The target was a heme-binding protein from Actinomycetes, or possibly one domain of it.

Target sequence: MDAFQKLKKFADVCEEVAAARGIPICVTVLDAHNNPVLLHRMPGSGIITLEMAERKAYTSVALGCETYALKAGIQPGQPLYSLTTSSSRLIAFGGGTCVRFGSEVFGIGISGGPTEVEDMEILRDARIKFGDGEWAPDSMGTD

Starting minibinder sequence: GLDPLEQALLDELLATGGFALGVLDNKQVIISPDPDDPNLVYILVERREDPDDFPAEAEFAVYDKETDEVRPIEMEDLPPGVSFG

Modelled complex:
């Protein structure tokens, strides 16, 4: 299975996990050059989730980490303190991560939960269920 | 209810007129206008004692521009199409 087929399958797993929770989401995948690979918006997901999922995918692949990991850096006195109030695209908000399949890296963003926690849980559970890929370190305490 | 710092941060975010996120000290405030009612703005306040805490303590509210009041709500009260994630 090539990387594109793996990403399509992973997006389906995200949507399956989200649907089981009653949470309609948007899933966005960008490659390492910020080209769109796929965008899936479940019925019922609001229009803002398109922008949020894209920004999370962008941030994760641009910085090489899950987006939640940036939270410590945006606290008072930290290097990225003004990021979320001044940046037009970067976002220090959970629900984005990056994955490598072979030599190819992709950013993945999920949006649609009431808070970032639900998005992060969906990504974690989808990643575990999918069982493939080299993922950025996870800020959640996972099994 | 919002404390004075949370209220000040909310006031700055409301001036932007749209979806906005702000951080002040150990607090994060997120707003999302109601897609169908221009007078309503939904609010998430997240609070931490330690920057490493997960998940943050969370409170939901709604601001009504007509009454100029912030009213607490539950997560289940968010209308369809409003989310902060």

All structures and outcomes described here were predicted by computation, and none was measured experimentally.

The first mutant, p.Phe19Tyr/p.Met75Arg, altered two binder loop residues that lay against the target's Met52 and Pro114, respectively. It was predicted to weaken binding relative to the starting design, which remained the incumbent. The mutant could not be placed reliably on the target. Added polarity at two nonpolar contacts may have been responsible, although neither mutation was tested alone.

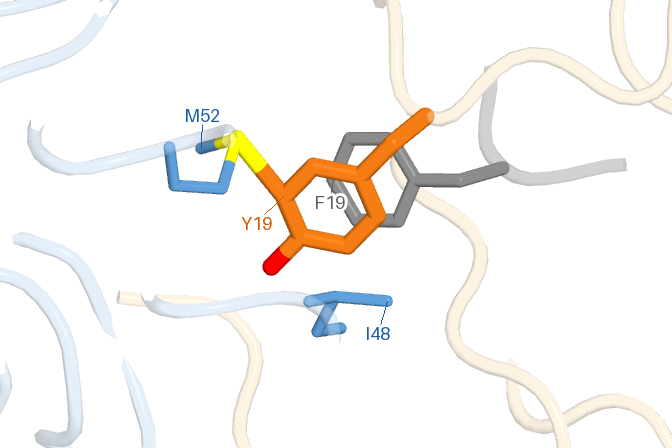
The p.Phe19Tyr site with target Ile48 and Met52, showing, as in all close-ups, the old side chain in gray, the new in orange and target residues in blue. Dashes in these pictures mark polar contacts in a single prediction; the text follows the consensus of the predictions, so the two can differ.

In p.Asp25Thr/p.Ile30Ser, the binder's loop aspartate had grazed target Gln75 and Pro76, while its second-strand isoleucine had rested on Phe93. The pair counted as a loss for predicted binding and was discarded. No dependable binding arrangement emerged. Stripping hydrophobic cover from Phe93 was a plausible cause, but could not be separated from the loop change.

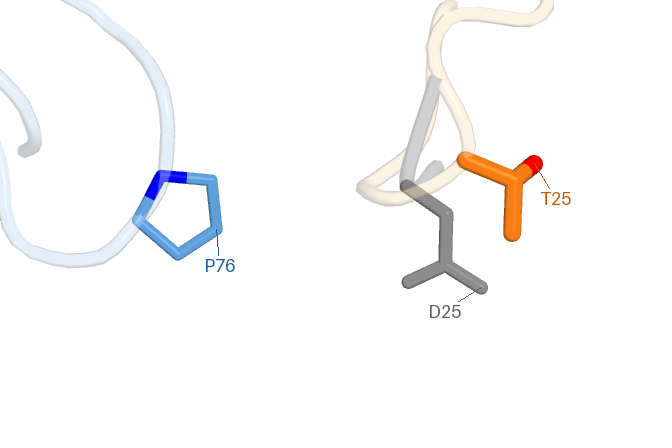
The p.Asp25Thr mutation with target Pro76.

The mutation p.Ala58Tyr replaced a fourth-strand residue that had no consistent target contact. The modelled complex became far more stable, and this mutant became the incumbent. The tyrosine lay across target Thr115, Glu116 and Val117 and hydrogen-bonded to Glu116, while contacts shifted around binder Phe19 and Leu21. Its ring and hydroxyl probably suited a partly nonpolar, partly acidic surface beyond alanine's reach.

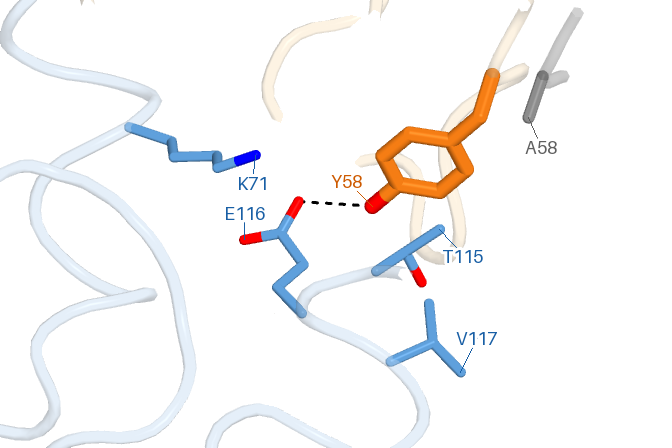
The p.Ala58Tyr mutation with target Lys71, Thr115, Glu116 and Val117.

Both loop residues changed in p.Asp53Val/p.Phe84Tyr had hydrogen-bonded through their backbones, the first to target Tyr68 and the second to Gly113 and Pro114. The complex showed severely impaired predicted binding, and the mutant was rejected. Its position on the target was uncertain. Either side chain might have disturbed the loop shape that those bonds required.

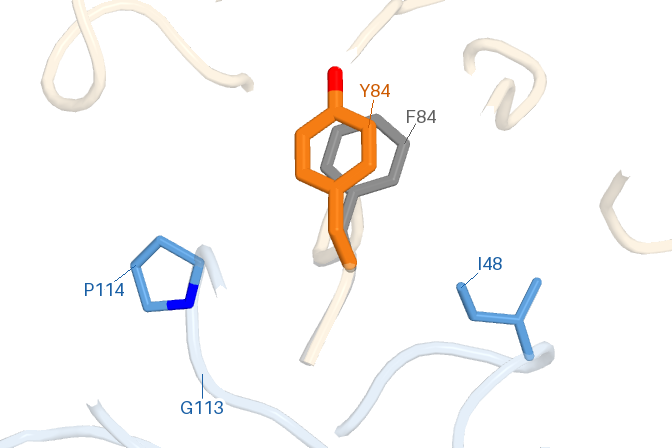
The p.Phe84Tyr mutation with target Ile48, Gly113 and Pro114.

The mutant p.Ile43Val/p.Phe84Leu combined the same loop position with a third-strand residue lacking regular target contact. Placed in the incumbent, it shifted predicted binding favorably, and both mutations were retained. Leu84 preserved the backbone bonds, and Val43 stayed out of the interface. Binder Arg48 gained a salt bridge to target Glu116, and binder Phe60 reached Pro114, though two other contacts lapsed. The smaller side chains may have let the binder settle differently, but neither could be credited individually.

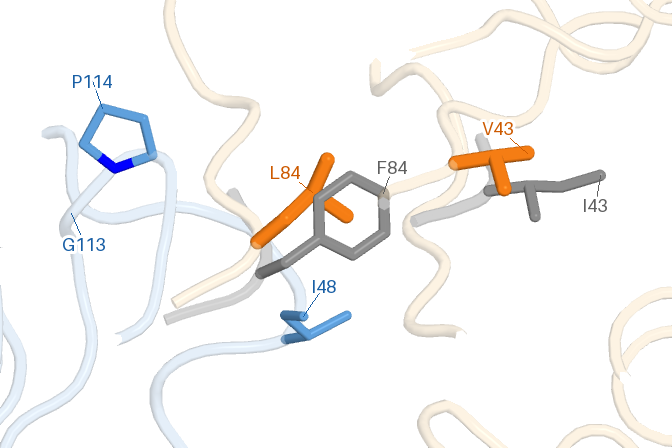
The p.Ile43Val/p.Phe84Leu mutations with target Ile48, Gly113 and Pro114.

With p.Pro33Asp, a second-strand proline that leaned on target Ile47 became acidic. It appeared to leave predicted affinity lower, so proline was kept. The aspartate made no lasting contact, presumably because a carboxylate was a poor partner for isoleucine's hydrocarbon surface.

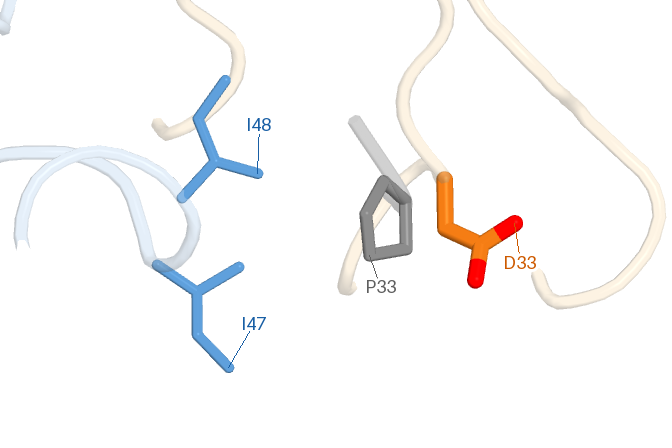
The p.Pro33Asp mutation with target Ile47 and Ile48.

In p.Gln28Phe/p.Pro35Phe, the binder's second-strand glutamine had hydrogen-bonded to target Lys71, and its loop proline had touched Ile47. The pair greatly weakened modelled binding and was dropped. Each phenylalanine still touched the same partner, but the hydrogen bond was gone, as was binder Ser32's contact with target Ile48. Nonpolar packing apparently did not compensate.

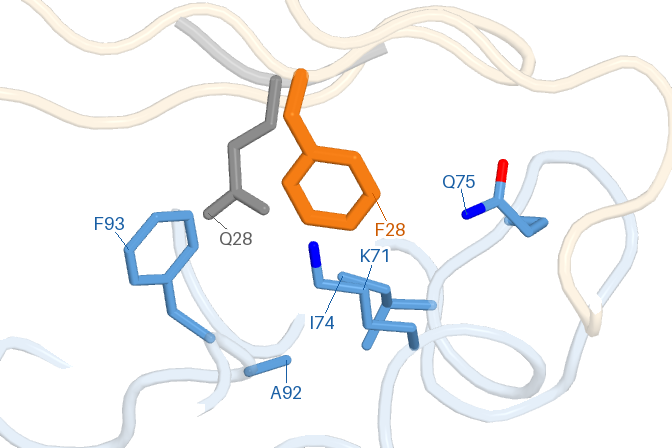
The p.Gln28Phe mutation with target Lys71, Ile74, Gln75, Ala92 and Phe93.

The single mutation p.Gln28Leu replaced that same partner of target Lys71. It amounted to a heavy loss for predicted binding, and the incumbent stood. Leucine lay against target Phe93 instead of bonding to the lysine. Together with the phenylalanine result, this suggested that the site needed a side chain capable of hydrogen bonding.

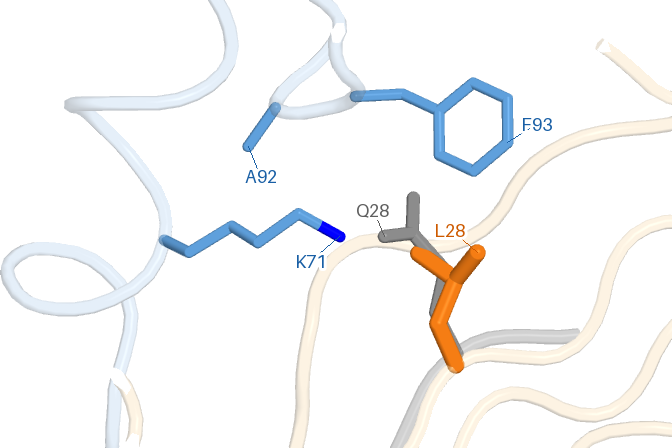
The p.Gln28Leu mutation with target Lys71, Ala92 and Phe93.

In the binder's first strand, p.Ala20Ile enlarged a residue that only brushed target Ile91. The computed complex was about equally stable, and the mutation was not adopted. Isoleucine reached target Met52, Ile91 and Phe93, a chemically suitable patch, so the contacts did not explain the absence of a gain.

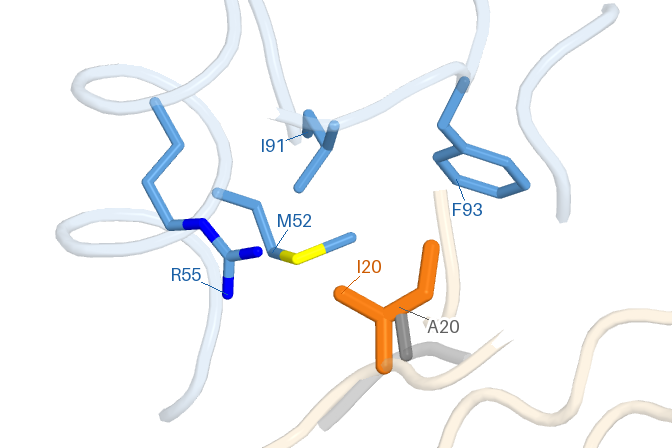
The p.Ala20Ile mutation with target Met52, Arg55, Ile91 and Phe93.

The mutant p.Phe19Thr/p.Ala20Ile repeated that mutation and also replaced the adjacent phenylalanine, which by then rested on target Ile48 and Glu51. The complex showed improved predicted binding, and both mutations entered the incumbent. Threonine kept both contacts and added a hydrogen bond to Glu51, while Ile20 covered the same patch as before. Binder Leu24 gained target Tyr81, and binder Arg48 lost its salt bridge. Since Ile20 alone had been neutral, the threonine hydroxyl probably made the difference, perhaps in cooperation with it.

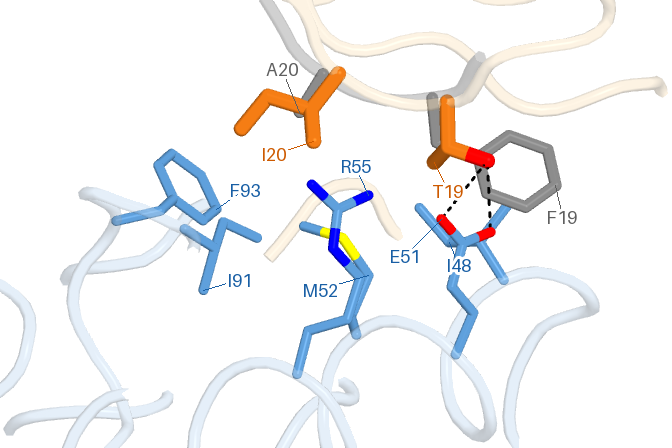
The p.Phe19Thr/p.Ala20Ile mutations with target Ile48, Glu51, Met52, Arg55, Ile91 and Phe93.

The mutation p.Val45Ile lengthened a third-strand residue that did not engage the target. It left predicted binding essentially where it was and was set aside. Isoleucine also stayed clear of the interface, and the loss of binder Leu24's contact with target Tyr81 seemed to matter little.

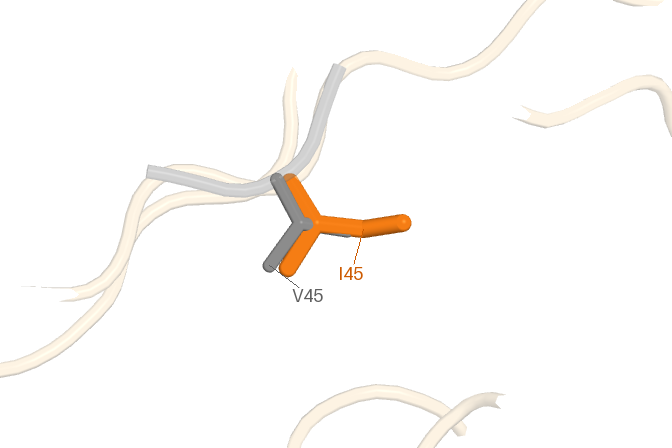
The p.Val45Ile mutation, with no target residue near enough to draw.

In p.Ile20Leu/p.Phe60Leu, the binder's isoleucine had covered target Met52, Ile91 and Phe93, and its fourth-strand phenylalanine had covered Pro114 and Thr115. Predicted affinity came out much lower, and the pair was rejected. Neither leucine held a contact, and new hydrogen bonds elsewhere did not make up the deficit. Shape, and not hydrophobicity alone, seemed to matter at one or both sites.

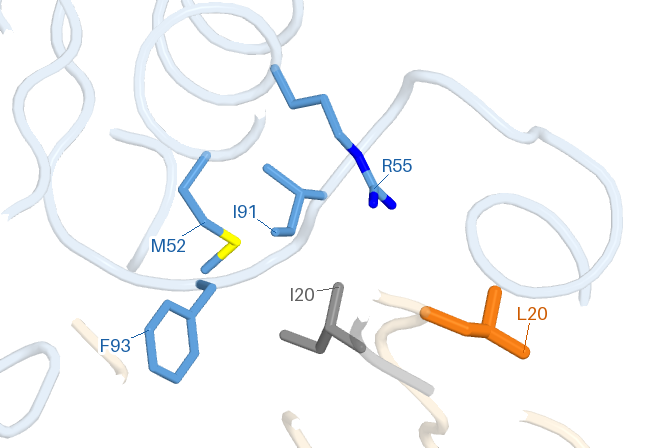
The p.Ile20Leu mutation with target Met52, Arg55, Ile91 and Phe93.

The mutation p.Ala8Glu put a charge in the binder's first helix, away from the interface. Modelled binding was virtually unchanged, and alanine was kept. The glutamate found no target partner, which probably explained the indifference despite small contact changes elsewhere.

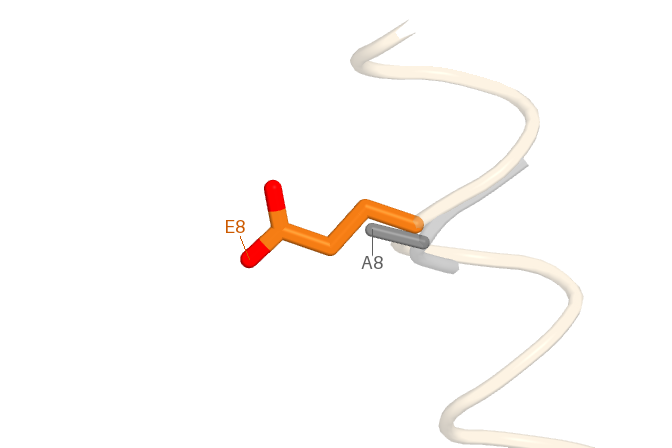
The p.Ala8Glu mutation, with no target residue within drawing range.

The mutant p.Thr19Phe/p.Leu24Glu removed the binder threonine bonded to target Glu51 and replaced a first-strand leucine lying on Pro76 and Tyr81. It proved neutral for predicted binding and was not carried forward. Phe19 touched target Ile48 and Glu51 without a hydrogen bond, whereas Glu24 formed one with Tyr81. The two effects may have cancelled.

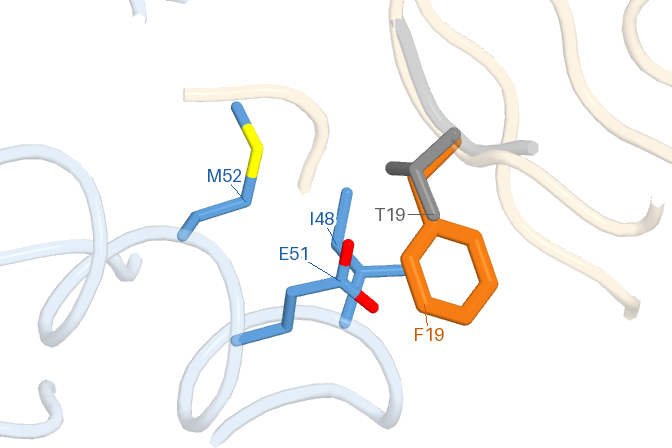
The p.Thr19Phe mutation with target Ile48, Glu51 and Met52.

Next, p.Leu24Glu alone replaced the leucine on target Pro76 and Tyr81. The predicted complex was more stable, and this mutant became the incumbent. Glu24 touched Pro76 but made no bond to Tyr81; the backbone of binder Asn26 bonded to target Gln75, and binder Pro35 left Ile47. These shifts did not clearly explain the gain, since the latter two had also accompanied p.Ala8Glu. Comparison with the preceding mutant did support threonine over phenylalanine at binder position 19.

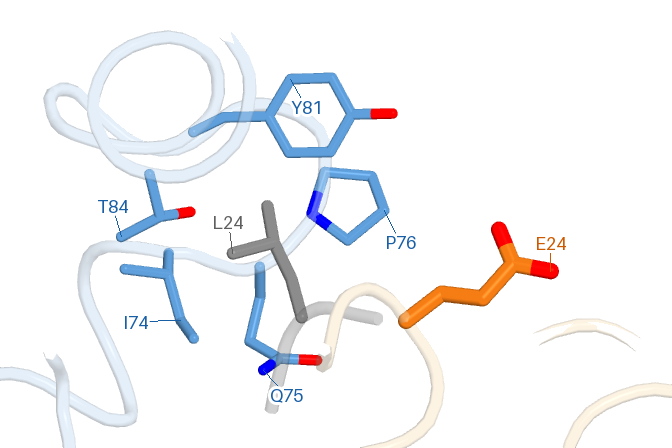
The p.Leu24Glu mutation with target Ile74, Gln75, Pro76, Tyr81 and Thr84.

With p.Tyr58Arg, the binder tyrosine spanning target Thr115, Glu116 and Val117 became basic. The complex showed drastically impaired predicted binding, so tyrosine stayed. No trustworthy docked structure was obtained. Although arginine might have paired with Glu116, charge evidently could not replace the ring's broad packing and its hydroxyl bond.

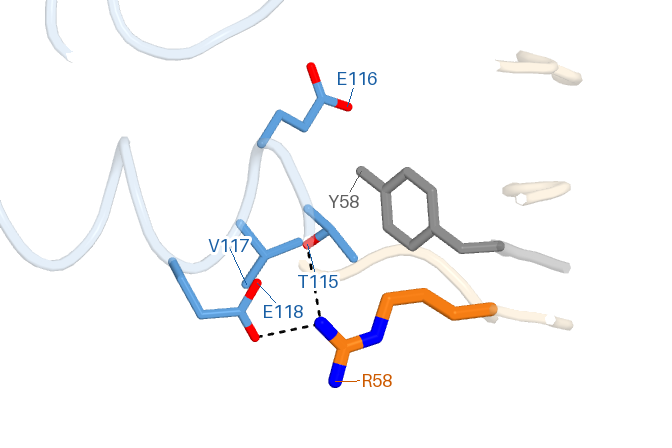
The p.Tyr58Arg mutation with target Thr115, Glu116, Val117 and Glu118.

The mutation p.Gly85His added a side chain to the binder's C-terminal residue, whose backbone bonded to target Ser111 and Gly113. It shifted predicted binding very unfavorably and was discarded. The binder's placement became unreliable, probably because such a close backbone approach left no room for an imidazole ring.

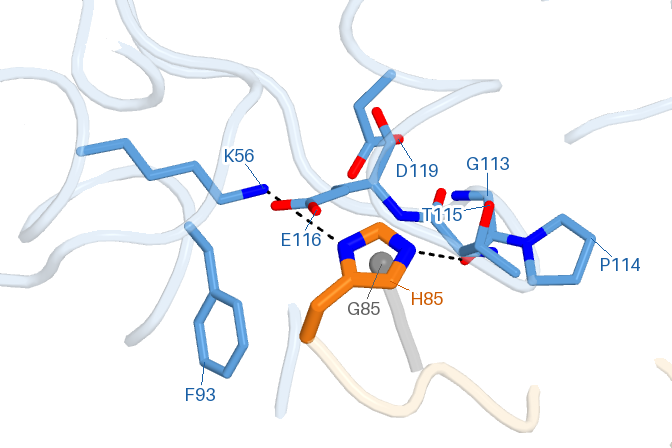
The p.Gly85His mutation with target Lys56, Phe93, Gly113, Pro114, Thr115, Glu116 and Asp119.

In p.Leu44Phe/p.Phe60Lys, the binder's third-strand leucine had touched target Thr115, and its phenylalanine had touched Pro114 and Thr115. The pair appeared to leave predicted affinity far lower and was rejected. No convincing complex was modelled. Crowding at position 44 or loss of the ring at position 60 could have been responsible; the latter would agree with the earlier Leu60 mutant, though neither mutant isolated it.

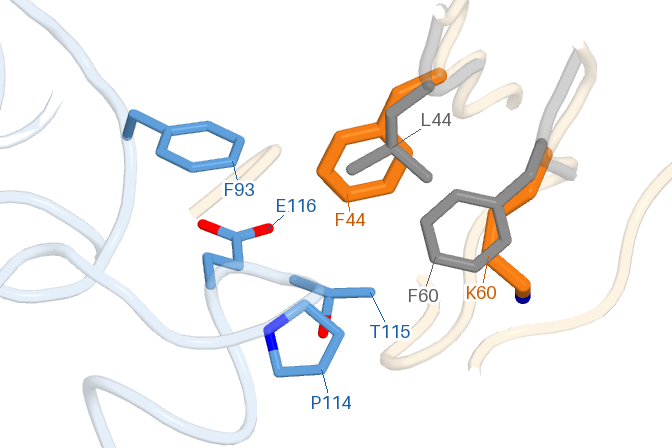
The p.Leu44Phe/p.Phe60Lys mutations with target Phe93, Pro114, Thr115 and Glu116.

The best design overall therefore carried p.Phe19Thr/p.Ala20Ile/p.Leu24Glu/p.Ile43Val/p.Ala58Tyr/p.Phe84Leu. It had a confidently modelled interface and was predicted to bind far better than the starting design.

Final sequence: GLDPLEQALLDELLATGGTILGVEDNKQVIISPDPDDPNLVYVLVERREDPDDFPAEYEFAVYDKETDEVRPIEMEDLPPGVSLG

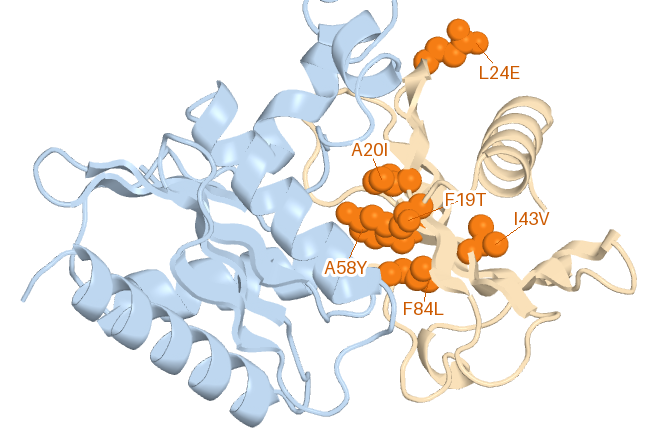
The final complex, with the target in pale blue, the binder in pale orange and side chains differing from the start as orange spheres.

Taken together, the predictions favored close coverage of the target's Ser111 to Val117 segment. Tyrosine at binder position 58 gave the largest gain, supplying both a ring and a hydrogen bond to Glu116. Binder Leu44 and Phe60 packed alongside it, while Leu84 and Gly85 held the segment through backbone bonds. Elsewhere, the models favored a small hydroxyl residue at binder position 19 for target Glu51, and glutamate at 24 near Pro76. They also favored a hydrogen-bonding glutamine at 28, whose partner in the final design was the backbone of target Ala92. Nonpolar cover came from binder Ile20 on target Ile91 and Phe93, Ile30 on Phe93, and Pro33 on Ile47. The untested binder Phe54 lay against target Tyr68, Val117, Met120 and Met140.

The predictions argued against hydrophobic residues at binder position 28, aspartate at 33, arginine at 58 and bulk at 85. Less conclusively, they discouraged replacing Ile30 or Phe60, and the two single mutations outside the interface offered no benefit.